Student: What surface does the binder cover on this target, ribosomal RNA large subunit methyltransferase H?

Tutor: A mostly helical face, where a hydrophobic patch is bordered by charged side chains. All structures and binding outcomes here are computed rather than measured.

Student: The target sequence is: MYRYTVIAVGKMKNRNLAALCEDFTKRLKRSGTFELIELKDGDVESEGERILETLAKRSGARVFAMGEEGKVRSSRALASQLLQLQGQPAVFIIGGAYGLSDAVKQRADELFALSPMTFTHEIARMLVCEQLYRAVSINSGSKYHHD

The starting minibinder, 75 residues long, is: SSPADEAAFRALFDQLAERLGRDSPAVRRPLRRYEQPRGDASPLIEFMDALFDVIEEEELPLKPFFEALEEAFEQ

This is the structural model for those sequences.
Amino acid sequence: MYRYTVIAVGKMKNRNLAALCEDFTKRLKRSGTFELIELKDGDVESEGERILETLAKRSGARVFAMGEEGKVRSSRALASQLLQLQGQPAVFIIGGAYGLSDAVKQRADELFALSPMTFTHEIARMLVCEQLYRAVSINSGSKYHHD
Amino acid sequence: SSPADEAAFRALFDQLAERLGRDSPAVRRPLRRYEQPRGDASPLIEFMDALFDVIEEEELPLKPFFEALEEAFEQ
Repeated sequence: MYRYTVIAVGKMKNRNLAALCEDFTKRLKRSGTFELIELKDGDVESEGERILETLAKRSGARVFAMGEEGKVRSSRALASQLLQLQGQPAVFIIGGAYGLSDAVKQRADELFALSPMTFTHEIARMLVCEQLYRAVSINSGSKYHHD
Repeated sequence: SSPADEAAFRALFDQLAERLGRDSPAVRRPLRRYEQPRGDASPLIEFMDALFDVIEEEELPLKPFFEALEEAFEQ
């Protein structure tokens, strides 16, 4: 059983993206523990302090921070990596408009990216939720019979 | 599906269809999955899943899909 946390800086204002996130969150909660934590935005250093404080309560988790320099993975590669955690909690961090502080990136166990392209933090949040659901679907075997 | 799900679908589908054409496999397959979701799956979830399936299988350029996302959801 997995335990995934998404930490995202900034408010989700777009109602259509919010609906997508809610749908993926609902599905992720059916087969494991999933939470999405929304932190207040500000300057990049104050955002970093809030992220590190939130991580301090999750000391056993493997931490993935989103950055443009991070590794992009196929959905199958991500699914395999998450399966190899064998129930270790995973935390995915999405920065605000100006990215993540150096302190957060240094604390992370790994940097990840969704693509070489830059997204708004609201779109990035939706895409991370979608990619986690896709990975869970692959790992449960429900994905293999689509086409 | 909920009114919020329908609005999200419509916003993204319209941008994809405009950019890629309604006859494109990258538009038709996700639409079919939205219209015929499996089991108790959300039609919107099935649409997104099929969209990313096509992107990966056909090795499609990501730019038009990400532009569609930005246009559909950026306010």

What does D5S do in the binder's first helix?

Tutor: It is predicted to be neutral. Serine removes a negative charge near target D23, but hardly reaches that residue, and binder M48 loses contact with target L20. D5 stays.

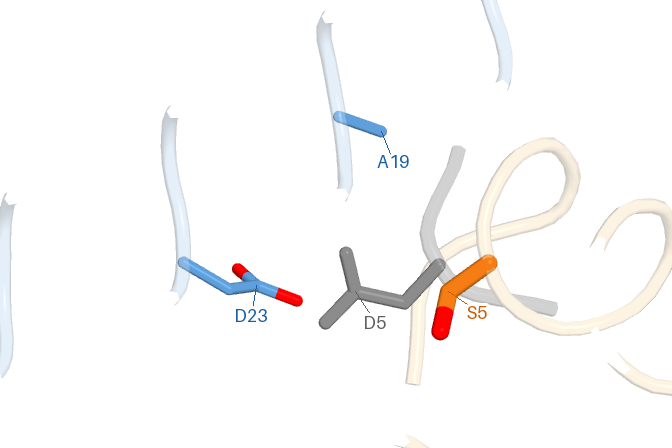
D5S near target A19 and D23, with the old side chain gray, the new one orange and target residues blue. In every panel, a dashed line is a polar contact in that particular model; the text goes by what most predictions agree on, which may be fewer bonds.

Student: What about E56Q in helix 3 with F66M in helix 4?

Tutor: The pair is expected to hurt and is dropped. E56 hydrogen-bonds to target S75 and forms a salt bridge with R134, while F66 rests against target S115, M117 and F119. The variant cannot be placed reliably, and neither replacement can be blamed alone.

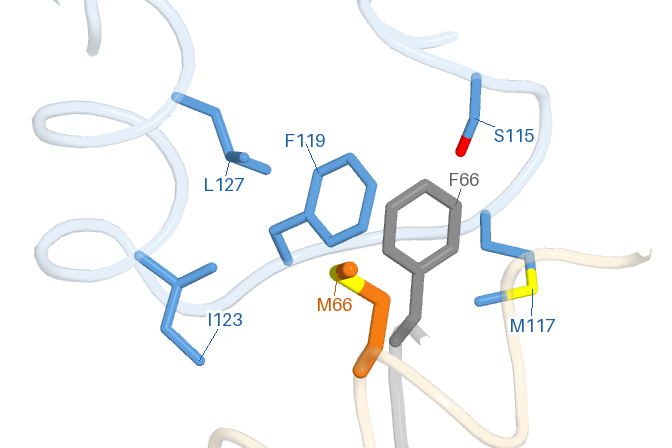
F66M beside target S115, M117 and F119.

Student: And D40W, in the loop before helix 3?

Tutor: It gives a poorer predicted binder, so D40 stays. Tryptophan cannot keep aspartate's salt bridge to target R30, which may explain the result, though the variant's position is uncertain.

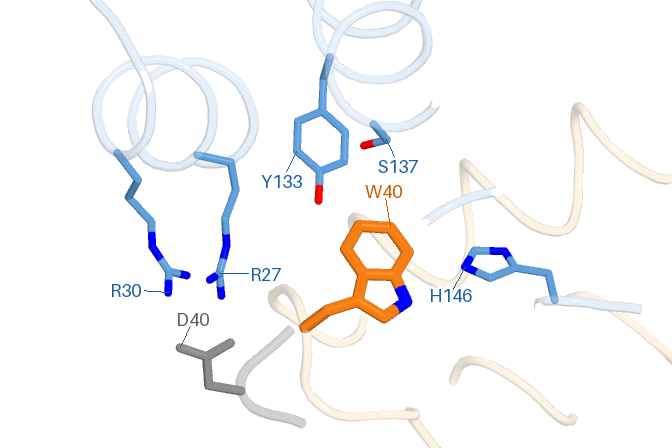
D40W laid onto the earlier pose, near target R27, R30 and Y133.

Student: Does Q75S, at the binder's tip, matter?

Tutor: Predicted binding is about the same. Glutamine only grazes target N14 and serine makes no lasting contact, so little seems at stake. The starting design stands.

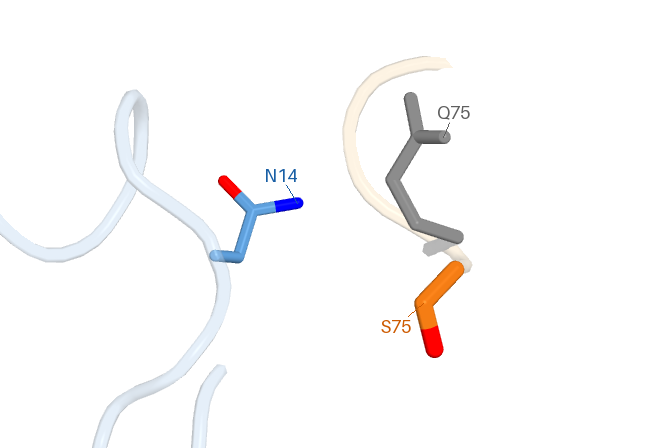
Q75S near target N14.

Student: How do R33N in helix 2 and I45A in helix 3 fare together?

Tutor: This design is predicted to bind far more tightly and becomes the best design so far. Asparagine removes a positive charge near target K143. Alanine keeps isoleucine's contacts with target D23 and F24 but gives up R27 and Y133. Binder E46 now forms a salt bridge with target R27, and binder S42 a backbone hydrogen bond with target D23. Less repulsion and a closer fit may both contribute, but this step does not separate them.

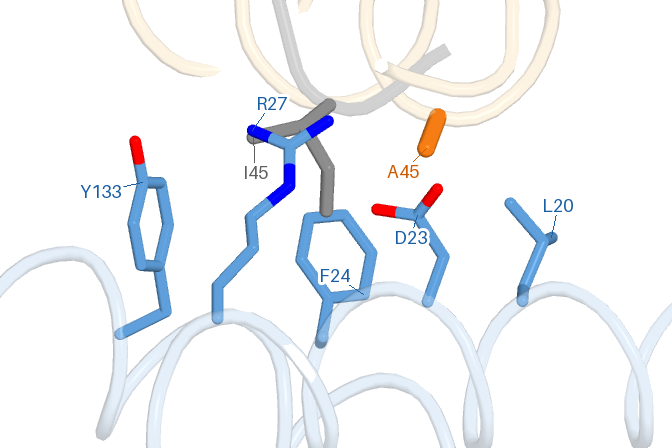
I45A among target D23, F24, R27 and Y133.

Student: From there, what do A41N in the loop and F52H in helix 3 do?

Tutor: They are predicted to be strongly deleterious, and neither is kept. A41 only brushes target D23 and R27, whereas F52 lies against target L127, E130 and R134. No dependable complex emerges. Polar histidine may suit that site poorly, but asparagine could also contribute.

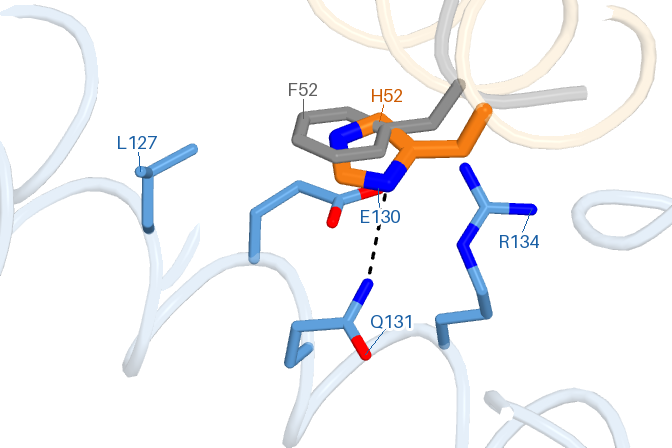
F52H beside target L127, E130 and R134.

Student: What happens with E46K in helix 3?

Tutor: It is expected to be a much weaker binder, so E46 stays. A positive charge replaces the acid paired with target R27, probably turning attraction into repulsion, and the binder's placement becomes uncertain.

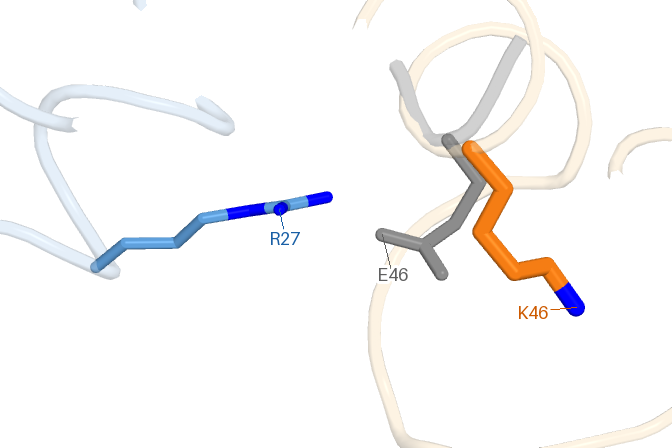
E46K laid onto the earlier pose, beside target R27.

Student: And A45R with E46A?

Tutor: That pair is expected to hurt badly and is discarded. There is no trustworthy bound arrangement to inspect. Arginine may crowd target D23 and F24, where A45 sits, while alanine at 46 cannot pair with target R27.

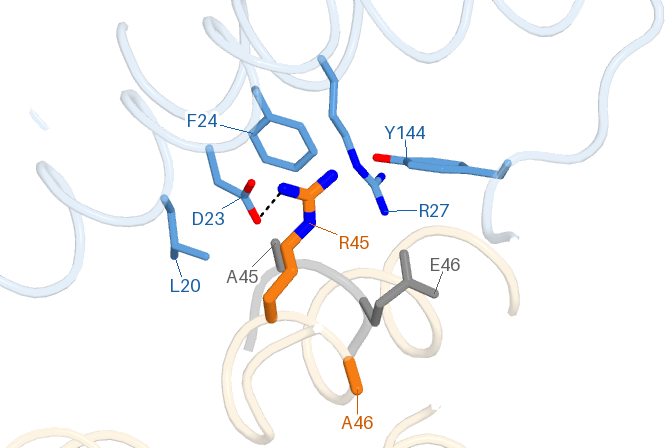
A45R and E46A near target D23, F24 and R27.

Student: What about A45L alone?

Tutor: Leucine makes a far poorer predicted binder, so A45 stays. Alanine's contact with target D23 and F24 gives way to an unresolved binding position. Both side chains are nonpolar, which suggests a problem of size or shape.

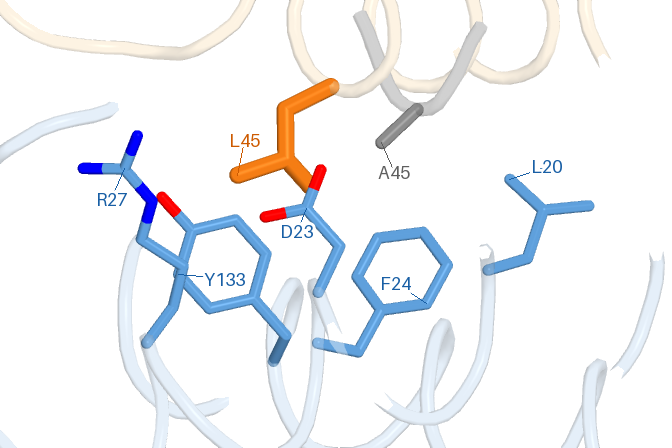
A45L among target L20, D23, F24 and R27.

Student: How does F66T fare?

Tutor: It is predicted to bind much more weakly and is rejected. Threonine still meets target M117 and F119 but loses S115 and L127. Binder M48 and F52 also lose packing against target F24 and R134, respectively. The large ring apparently fills space that threonine cannot.

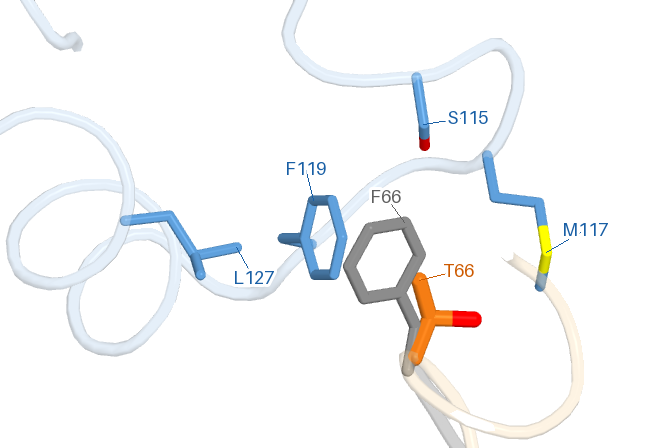
F66T with target S115, M117, F119 and L127.

Student: What does S42H do in the loop?

Tutor: It is predicted to be beneficial and joins the best design so far. Like serine, histidine touches target D23 and makes a backbone hydrogen bond with it, while binder M48 loses contact with target F24. These contacts do not explain the gain.

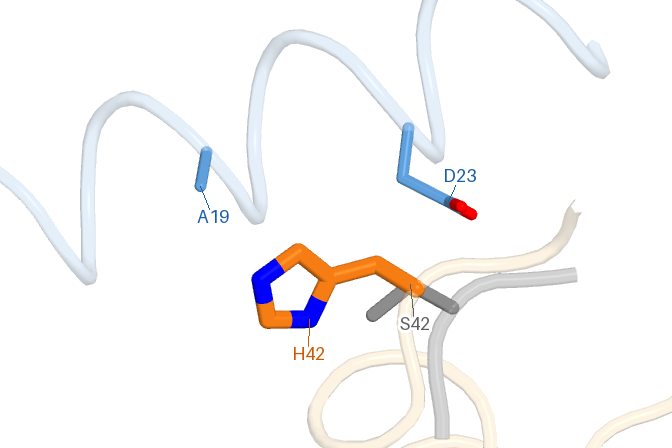
S42H near target A19 and D23.

Student: And A45E on that design?

Tutor: It is predicted to be highly deleterious, so alanine remains. The complex is too uncertain to read, but glutamate would add bulk where alanine meets target D23 and F24, and bring a like charge toward D23.

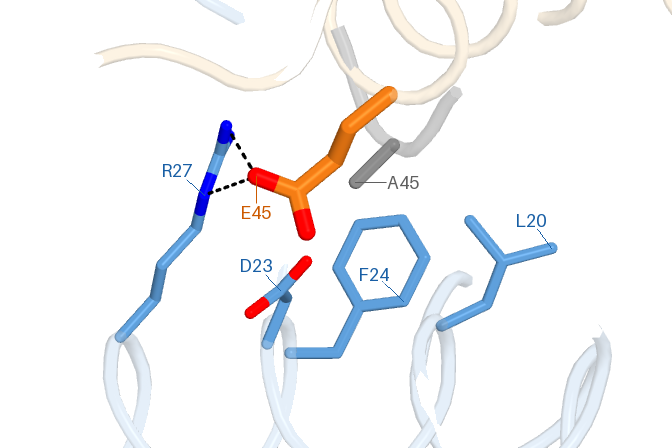
A45E beside target D23, F24 and R27.

Student: What about L44I in helix 3?

Tutor: It is expected to make little difference and is not adopted. Either side chain rests on target L20. Shifts elsewhere may cancel: for example, binder H42 gains contact with target L20 as binder M48 loses it.

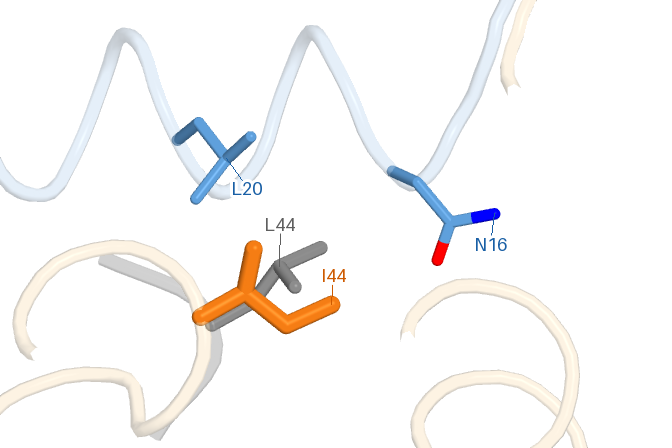
L44I near target N16 and L20.

Student: And E74D in helix 4?

Tutor: The replacement is predicted to be neutral, so E74 stays. The shorter acid still touches target T120 but no longer I123, suggesting that this contact is dispensable.

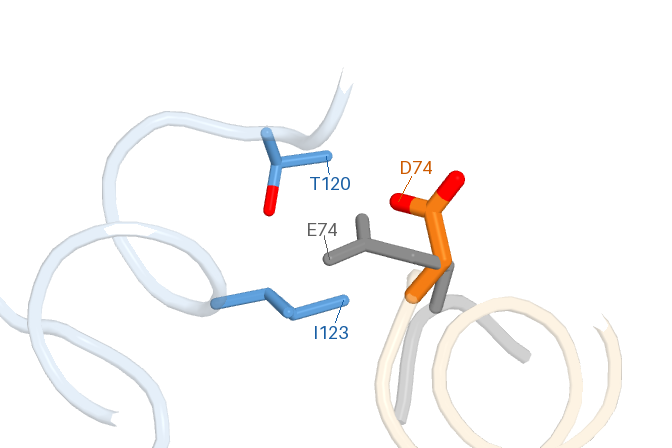
E74D beside target T120 and I123.

Student: What comes of E46M together with L69Q in helix 4?

Tutor: A much poorer predicted binder, which is set aside. Methionine cannot form the salt bridge to target R27, and glutamine puts a polar group where leucine meets target L127. Either could matter, and the variant has no reliable placement.

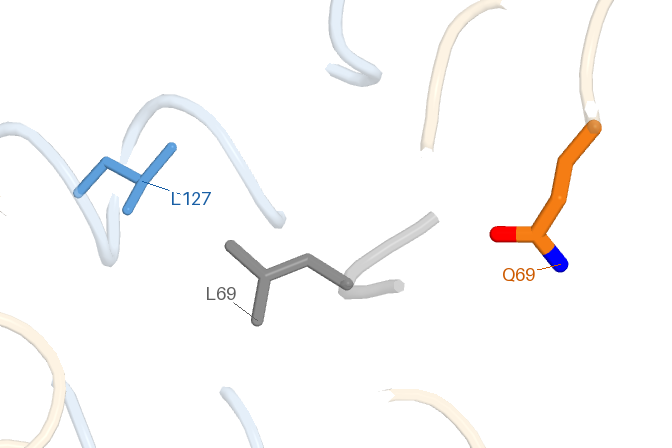
L69Q laid onto the earlier pose, beside target L127.

Student: How about L44K?

Tutor: Lysine is expected to hurt greatly, so L44 stays. How this variant sits is unclear, but a charged side chain is probably a poor partner for target L20, which both leucine and isoleucine cover.

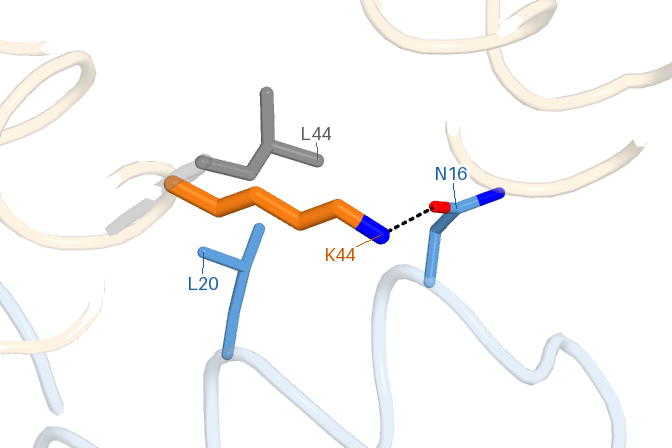
L44K near target N16 and L20.

Student: What does A8I do in helix 1?

Tutor: It is predicted to bind far more weakly and is not kept. Both residues touch target N16. Despite some new packing elsewhere, binder D40 loses its salt bridge to target R30, and binder D49 its backbone hydrogen bond to target R134. The extra bulk may shift the whole binder.

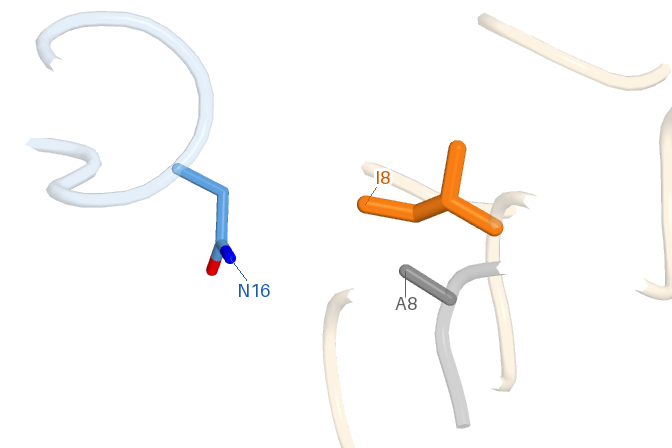
A8I beside target N16, with the old binder laid onto the new pose.

Student: And E46D?

Tutor: It is expected to be a weaker binder, so glutamate stays. Aspartate still pairs with target R27, but binder D49 loses its own salt bridge to that arginine. The longer glutamate may hold R27 where both acids can reach it.

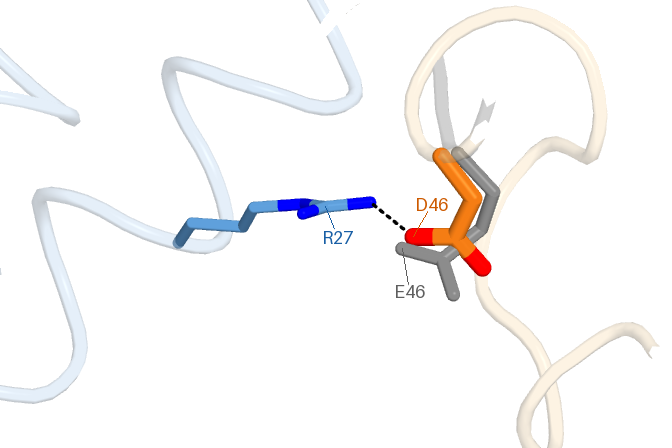
E46D beside target R27.

Student: Which design is best overall?

Tutor: The one carrying R33N, S42H and I45A, a far better predicted binder than the start, with a confidently modelled interface. Its sequence is: SSPADEAAFRALFDQLAERLGRDSPAVRRPLRNYEQPRGDAHPLAEFMDALFDVIEEEELPLKPFFEALEEAFEQ

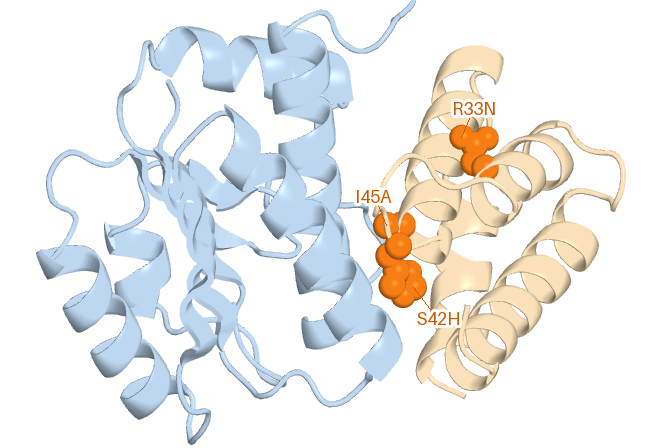
The final complex, with the target pale blue, the binder pale orange and the side chains from R33N, S42H and I45A as orange spheres.

Student: So what does this target want from a binder?

Tutor: The predictions favor a hydrophobic center on binder helices 3 and 4. That means leucine or isoleucine at 44 against target L20, and phenylalanine at 66 against target M117, F119 and L127. Binder M48, F52, L69 and F73 complete that surface, though no step tests them alone.

Around it, they favor acids facing the target's basic residues: aspartate at 40 for target K26 and R30, and glutamate at 46 for target R27. Binder D49, D53 and E56 also pair with target R134. Near target D23, they favor histidine at 42 and a small alanine at 45, whose gain comes together with removing the positive charge at 33.

They disfavor added bulk at binder positions 8 and 45, lysine at 44, a small polar residue at 66, tryptophan in place of the acid at 40, and a shortened or reversed charge at 46.